# Nanobody edits at the surface of a DUF952 protein

The target was a DUF952 domain-containing protein from Gammaproteobacteria.

Target sequence: MRGCVLLSFLLSTASLAGTTLYHIVSEQELATLTKDNVYTPLNFAKEGYIHFSKLSLIHYYANELYKGESAKKLFLLKVTFSDDDINLKWIGDNPDYYIGLDLSMVEQKTQFIKDQNNQWILPEQGL

Starting nanobody: QVQLVESGGGLVQPGGSLRLSCAASGFAFHLYDMAWFRQAPGKEREGVSWLDSSGTSATYVDSVKDRFTISRHNANNTVYLQMNMLKPEDTAIYYCAAVIVLSDGYDESDYQYWGQGTQVTVSS

Computed backbone of the complex, before any changes:
Amino acid sequence: MRGCVLLSFLLSTASLAGTTLYHIVSEQELATLTKDNVYTPLNFAKEGYIHFSKLSLIHYYANELYKGESAKKLFLLKVTFSDDDINLKWIGDNPDYYIGLDLSMVEQKTQFIKDQNNQWILPEQGL
Amino acid sequence: QVQLVESGGGLVQPGGSLRLSCAASGFAFHLYDMAWFRQAPGKEREGVSWLDSSGTSATYVDSVKDRFTISRHNANNTVYLQMNMLKPEDTAIYYCAAVIVLSDGYDESDYQYWGQGTQVTVSS
Repeated sequence: MRGCVLLSFLLSTASLAGTTLYHIVSEQELATLTKDNVYTPLNFAKEGYIHFSKLSLIHYYANELYKGESAKKLFLLKVTFSDDDINLKWIGDNPDYYIGLDLSMVEQKTQFIKDQNNQWILPEQGL
Repeated sequence: QVQLVESGGGLVQPGGSLRLSCAASGFAFHLYDMAWFRQAPGKEREGVSWLDSSGTSATYVDSVKDRFTISRHNANNTVYLQMNMLKPEDTAIYYCAAVIVLSDGYDESDYQYWGQGTQVTVSS
């Protein structure tokens, strides 16, 4: 048992111990809905959770939910949830997070860009 | 508790250089856009330079362009302002500030966290 500290360091370097998921947020949502380092989207008060997505769905959701002139900047938040995080729950293939998002959990904030067809896309480096 | 602590100010002759540092703690620094503001005696605080969270997009007010360089080192939670070719009109208290996302206006009222400031005096 005396080597458990060293084993925990080795386990913490194994990035396969969690599930990486993504959340799309506009500039104004992130700026106005963050309090004390915790972000809660507008629908959180009604729904009680934050919707997360796999990367493969992000292009679709960005263009479905943020198509139009209301958002001037759009960001992708990357979070790797540990396998024992009891606040992450799956309804079928839909991962939802049932408390406010502590921004210290966010690994990366990547800004979407617009292509020539006015579609939200991510730069290659931001993935 | 959030802290921004500026350092590196002082007295310098015209044409000289200073490097300001701002050490951050208590928040997710790597997600925040950072800025330097300054306030000269008897004047309103004004923006000087702005840098996005990744450190790749820098903006400067015209009066310091090509003389000042903003940079950041996210592993150390620090933002810098290298000030070259200093002029007497650069004399001010310099503040660093943080915001989760820069607005279009770069207005100081959008900034969430502020340092206490460091004095820069350019005089012979």

The target site comprised helical residues E27, L30, L103 and S104, strand residues K73, F75, E107, Q108 and K109, and loop residues T34, N37 and V106. Both chains were numbered sequentially, without an antibody scheme.

All structures and binding changes were computed predictions, and none was measured. Each step edited the incumbent, meaning the best nanobody so far.

## 1. S53R and V101A

Binder S53 in CDR2 had grazed target K109, while V101 in CDR3 had rested against target E27, L30 and F75. Together, S53R and V101A were predicted to weaken binding greatly. No reliable complex emerged. Lost nonpolar bulk or repulsion between arginine and K109 could have been responsible.

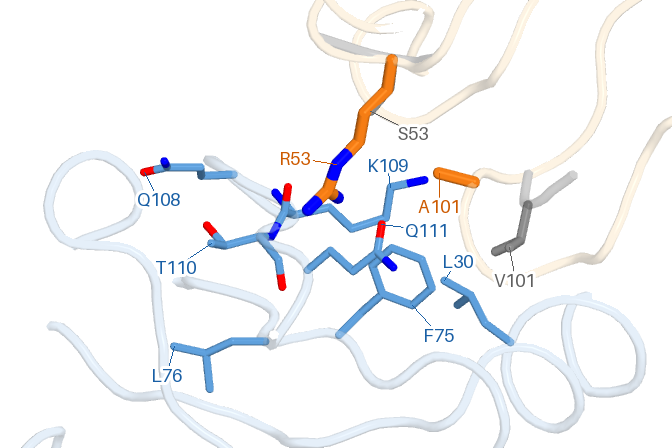
S53R and V101A overlaid on the earlier pose near target L30, F75 and K109, with old side chains gray, new ones orange and target residues blue. Here and below, any dashes link polar atoms that lie close in one sampled model; the text follows the consensus of the predictions, so the two can differ.

## 2. V101W

V101W alone enlarged the valine that met target E27, L30 and F75. It was predicted to impair binding. The nanobody could not be placed with confidence, suggesting that tryptophan was too bulky for this patch.

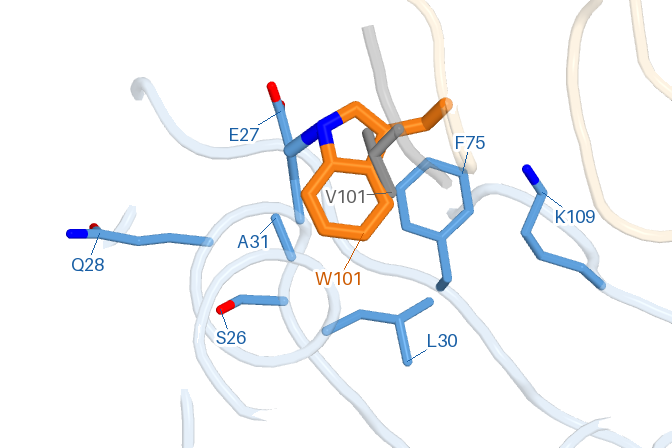
V101W beside target E27, L30 and F75.

## 3. L31Q and Y32F

In CDR1, L31 had contacted target L103 and V106 and hydrogen-bonded through its backbone to target K109; Y32 had skimmed target N37. L31Q with Y32F was predicted to diminish binding sharply. The pose became uncertain, plausibly because polar glutamine suited the nonpolar patch poorly, although Y32F may have contributed.

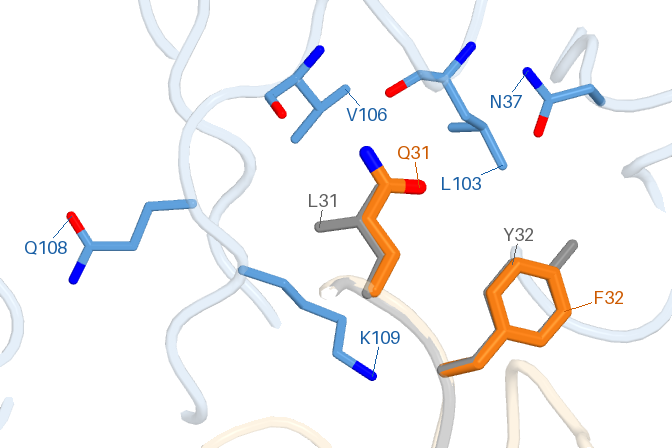
L31Q and Y32F overlaid on the earlier pose near target N37, L103 and V106.

## 4. F27H and I100T

F27H replaced a CDR1 residue that brushed target N37. I100T replaced a CDR3 residue that lay against target L30 and made a backbone hydrogen bond to target K109. The pair was predicted to impair binding severely and gave no dependable pose. Smaller, polar threonine may have covered L30 poorly, but its effect was not isolated.

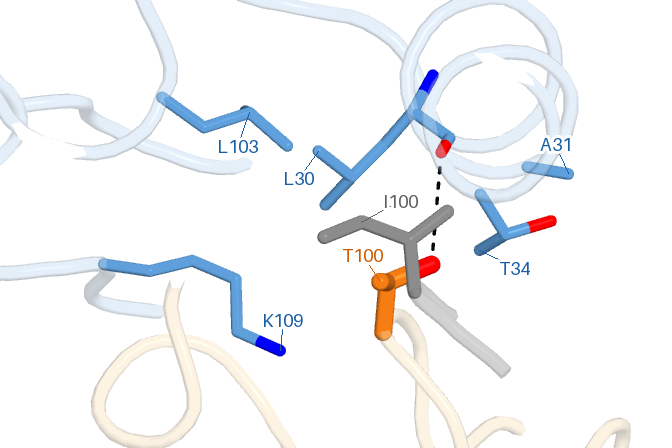
I100T near target L30, T34, L103 and K109.

## 5. F27S

F27S removed the ring that grazed target N37. Predicted binding was essentially unchanged, and the edit was not kept. Serine met target S104, binder Y32 hydrogen-bonded to target N37, and binder I100 reached target L103. The added contacts brought no clear benefit, but the ring appeared dispensable.

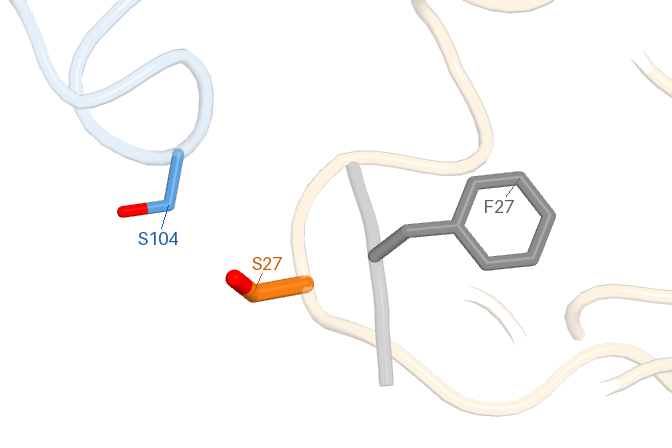
F27S near target S104, with the old binder overlaid on the new pose.

## 6. H30Q

H30Q altered a CDR1 histidine that hydrogen-bonded to the backbone of target V106. The edit was predicted to weaken binding. Glutamine retained that bond, so the contacts did not explain the decline.

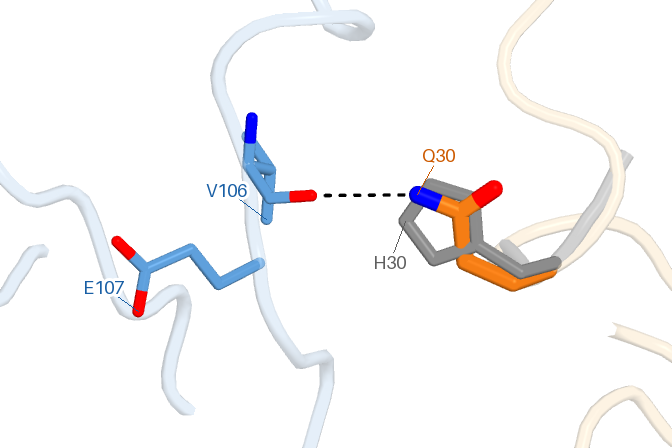
H30Q beside target V106 and E107.

## 7. S103E

S103E added a negative charge where a CDR3 serine had lightly touched target E27. Predicted binding held about level, and the incumbent stayed. Glutamate sat near the like-charged E27 and binder V101 lost contact with target L30, neither at an evident cost.

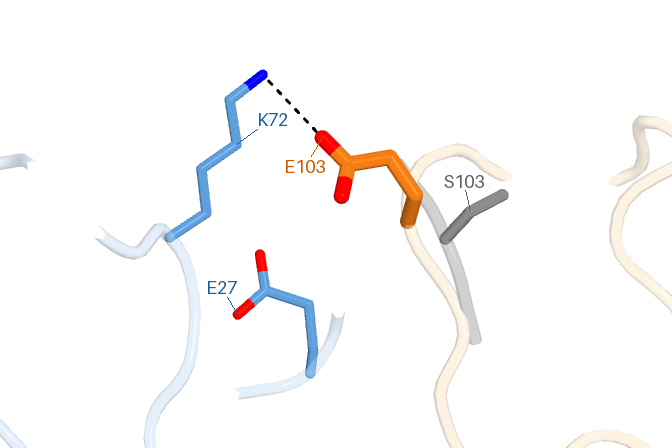
S103E near target E27 and K72.

## 8. F27V

F27V put a smaller, branched side chain where phenylalanine had skimmed target N37. It made little difference to predicted binding and was not retained. Valine touched N37 just as lightly, consistent with a peripheral position.

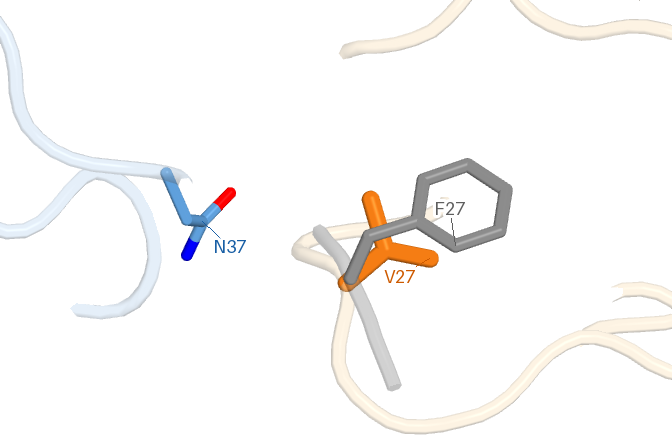
F27V beside target N37.

## 9. L31E and V101Y

L31E changed the leucine against target L103 and V106, and V101Y the valine against target E27, L30 and F75. This combination was predicted to diminish binding greatly. No trustworthy pose remained; charge on a nonpolar patch and crowding by tyrosine were both plausible causes.

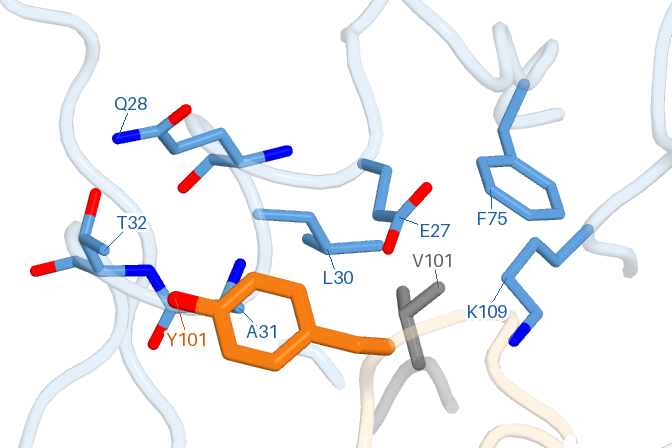
V101Y overlaid on the earlier pose near target E27, L30 and F75.

## 10. F27A and D104E

F27A trimmed the ring near target N37, while D104E lengthened a CDR3 residue salt-bridged to target K72. Binding was predicted to stay similar, and neither edit was kept. Glutamate only grazed target E27 and K72, and alanine met target S104. Binder H30 and Y32 gained hydrogen bonds to the target's E107 backbone and N37, respectively, and binder I100 reached target L103. These gains may have offset the lost bridge.

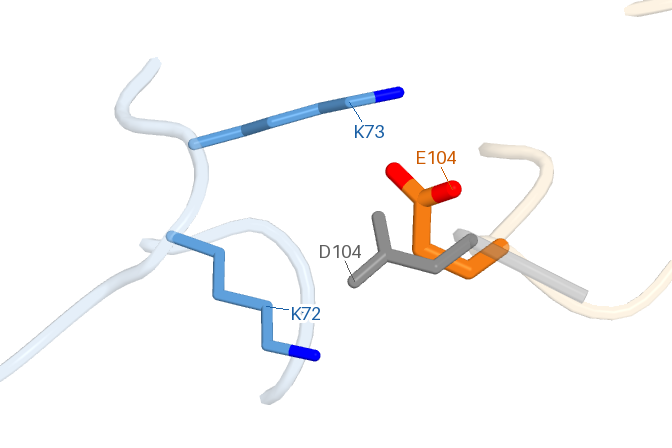
D104E near target K72 and K73.

## 11. L31D and S103R

Binder L31 had covered target L103 and V106, and binder S103 had brushed target E27. Introducing L31D and S103R was predicted to weaken binding severely. The complex could not be reliably modelled. Burying aspartate against nonpolar residues was a likely penalty, though arginine's share remained unknown.

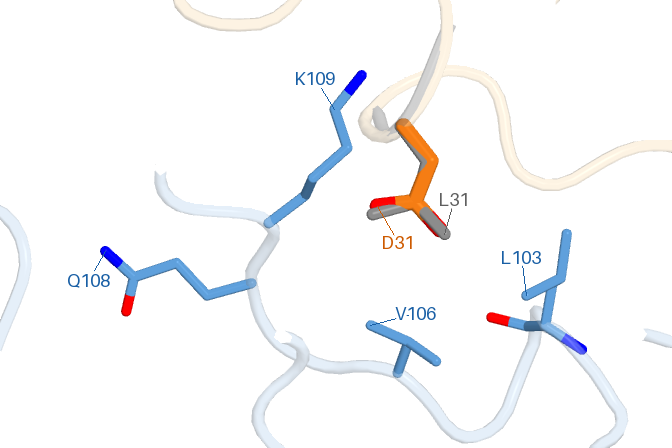
L31D overlaid on the earlier pose near target L103, V106 and K109.

## 12. I100L and L102M

I100L reshaped the side chain against target L30, and L102M replaced one that skimmed target E27 and K73. The pair was predicted to improve binding and replaced the starting design as incumbent. L100 kept its L30 contact and its backbone bond to target K109 while also reaching target T34 and L103. M102 made the same light contacts as before. Leucine's different branching may have fitted better, although the edits were not separated.

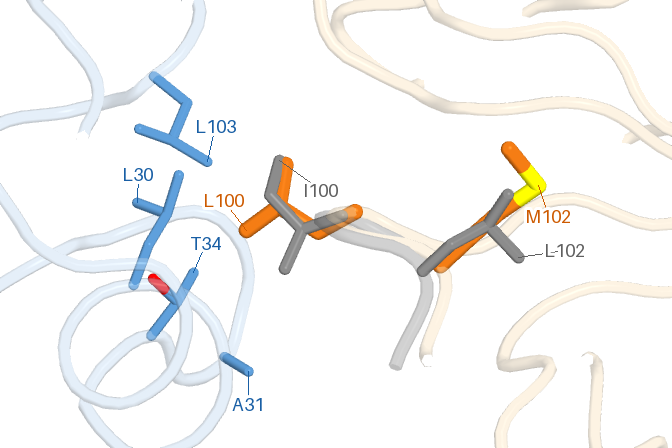
I100L and L102M with target L30, T34 and L103.

## 13. L100Q and S103V

L100Q altered the leucine spanning target L30, T34 and L103, and S103V the serine near target E27. These edits were predicted to impair binding greatly, and the pose was uncertain. As in step 4, polarity at binder position 100 was a plausible but unisolated cause.

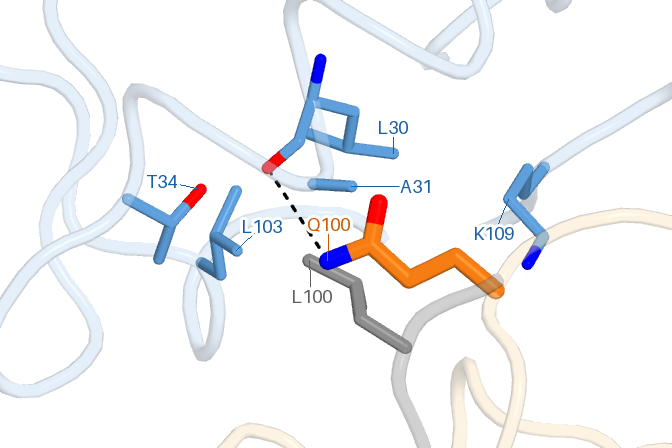
L100Q among target L30, T34 and L103.

## 14. L31R and V101E

In the incumbent, L31 contacted target L103, V106 and Q108, and V101 contacted target E27, L30 and F75. L31R with V101E was predicted to diminish binding sharply. No credible placement was found. Both charges probably suited the nonpolar surfaces poorly, and target K109 and E27 may have repelled arginine and glutamate, respectively.

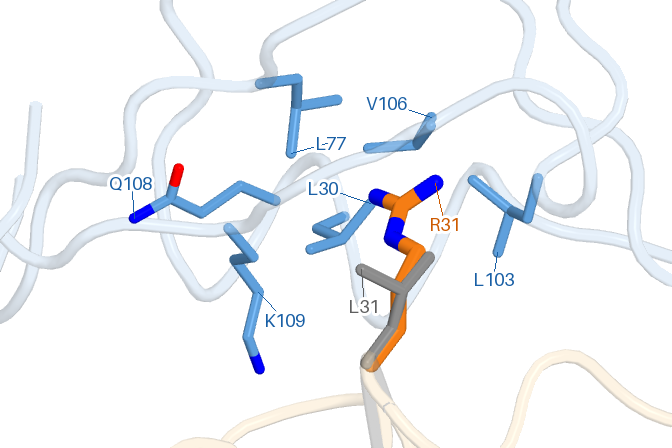
L31R overlaid on the earlier pose near target L103, V106, Q108 and K109.

## 15. A28P and D110E

A28P changed a CDR1 alanine resting on target L103, while D110E changed a CDR3 residue without a consistent target contact. The edits were predicted to boost binding, and both were carried forward. Proline stayed against L103, and E110 still lacked a steady partner. Hydrogen bonds appeared from binder Y32 to target N37 and from the binder's S103 backbone to target K73. Proline may have stiffened CDR1, though an indirect effect of D110E was possible.

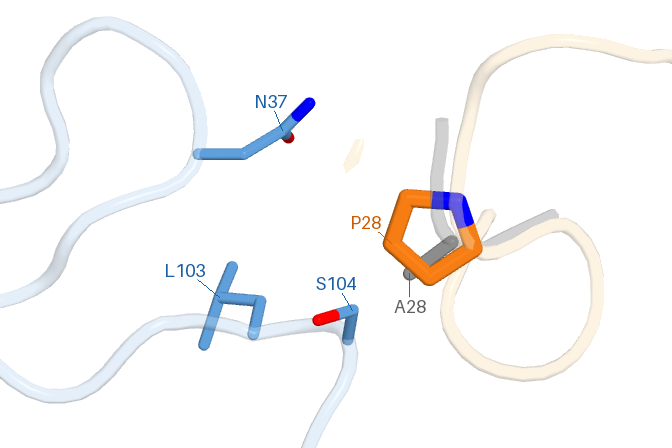
A28P near target N37, L103 and S104.

## 16. S53N

S53N placed an amide where serine had only grazed target K109. It was predicted to strengthen binding and joined the incumbent. Asparagine lay against K109 and hydrogen-bonded to its backbone, suggesting that the added reach helped. Binder D104 gained a salt bridge to target K73, while both hydrogen bonds gained in step 15 disappeared.

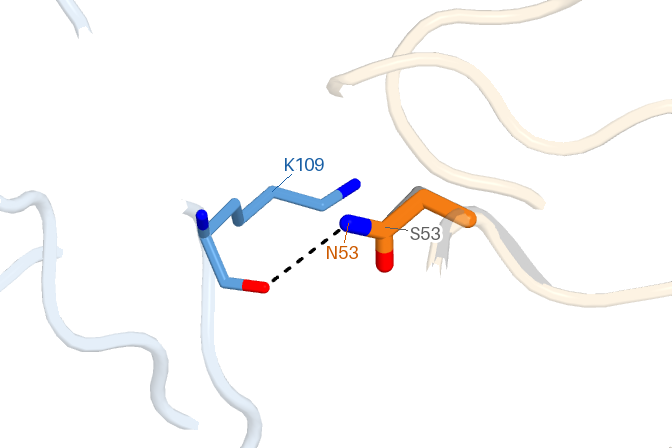
S53N beside target K109.

## 17. M102N

M102N replaced a methionine whose backbone by then hydrogen-bonded to target K73. The edit was predicted to weaken binding and was dropped. Asparagine only brushed target E27 and K73. Binder L31 gained packing against target K109, and the binder's S103 backbone bonded to target E27. However, the salt bridges from binder D33 to target K109 and binder D104 to target K73 were lost, perhaps because CDR3 shifted.

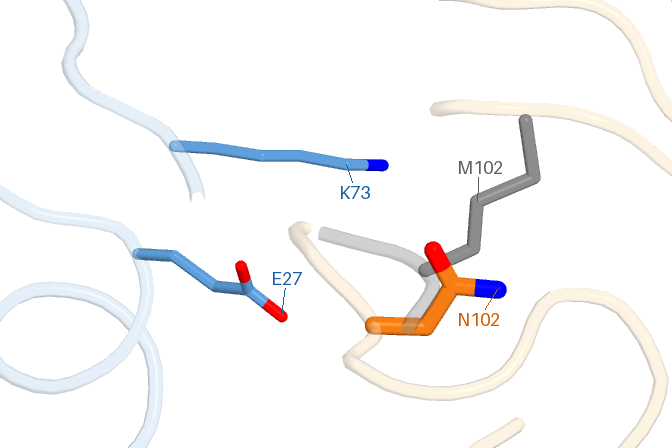
M102N near target E27 and K73.

## Final design and target preferences

The best design came from step 16 and carried A28P, S53N, I100L, L102M and D110E. Together, these were predicted to improve binding greatly over the start, with a confidently modelled interface.

Final nanobody: QVQLVESGGGLVQPGGSLRLSCAASGFPFHLYDMAWFRQAPGKEREGVSWLDNSGTSATYVDSVKDRFTISRHNANNTVYLQMNMLKPEDTAIYYCAAVLVMSDGYDESEYQYWGQGTQVTVSS

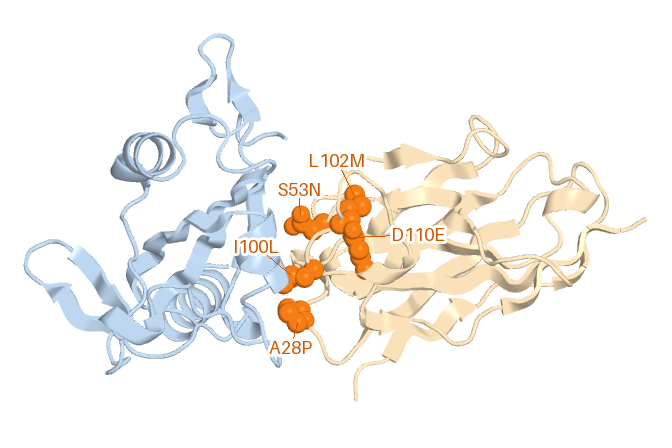
The final complex, with the target pale blue, the binder pale orange and side chains that differ from the start as orange spheres.

The predictions favored medium-sized aliphatic side chains at the core: binder L31 on target L103 and V106, binder L100 on target L30, T34 and L103, and binder V101 on target E27, L30 and F75. Target K109 served as a polar hub, engaging the binder's L31 and L100 backbones, acidic D33 and amide-bearing N53.

Around this core, the favored binder had histidine at 30, methionine at 102, proline at 28 (tested only alongside D110E) and aspartate at 104 facing target K73. Binder position 27 tolerated several smaller residues.

The predictions disfavored tryptophan at binder position 101, glutamine at 30 and asparagine at 102. They also argued against polar or charged residues at 31 and 100, and against alanine, tyrosine or glutamate at 101, although that evidence came entirely from paired edits.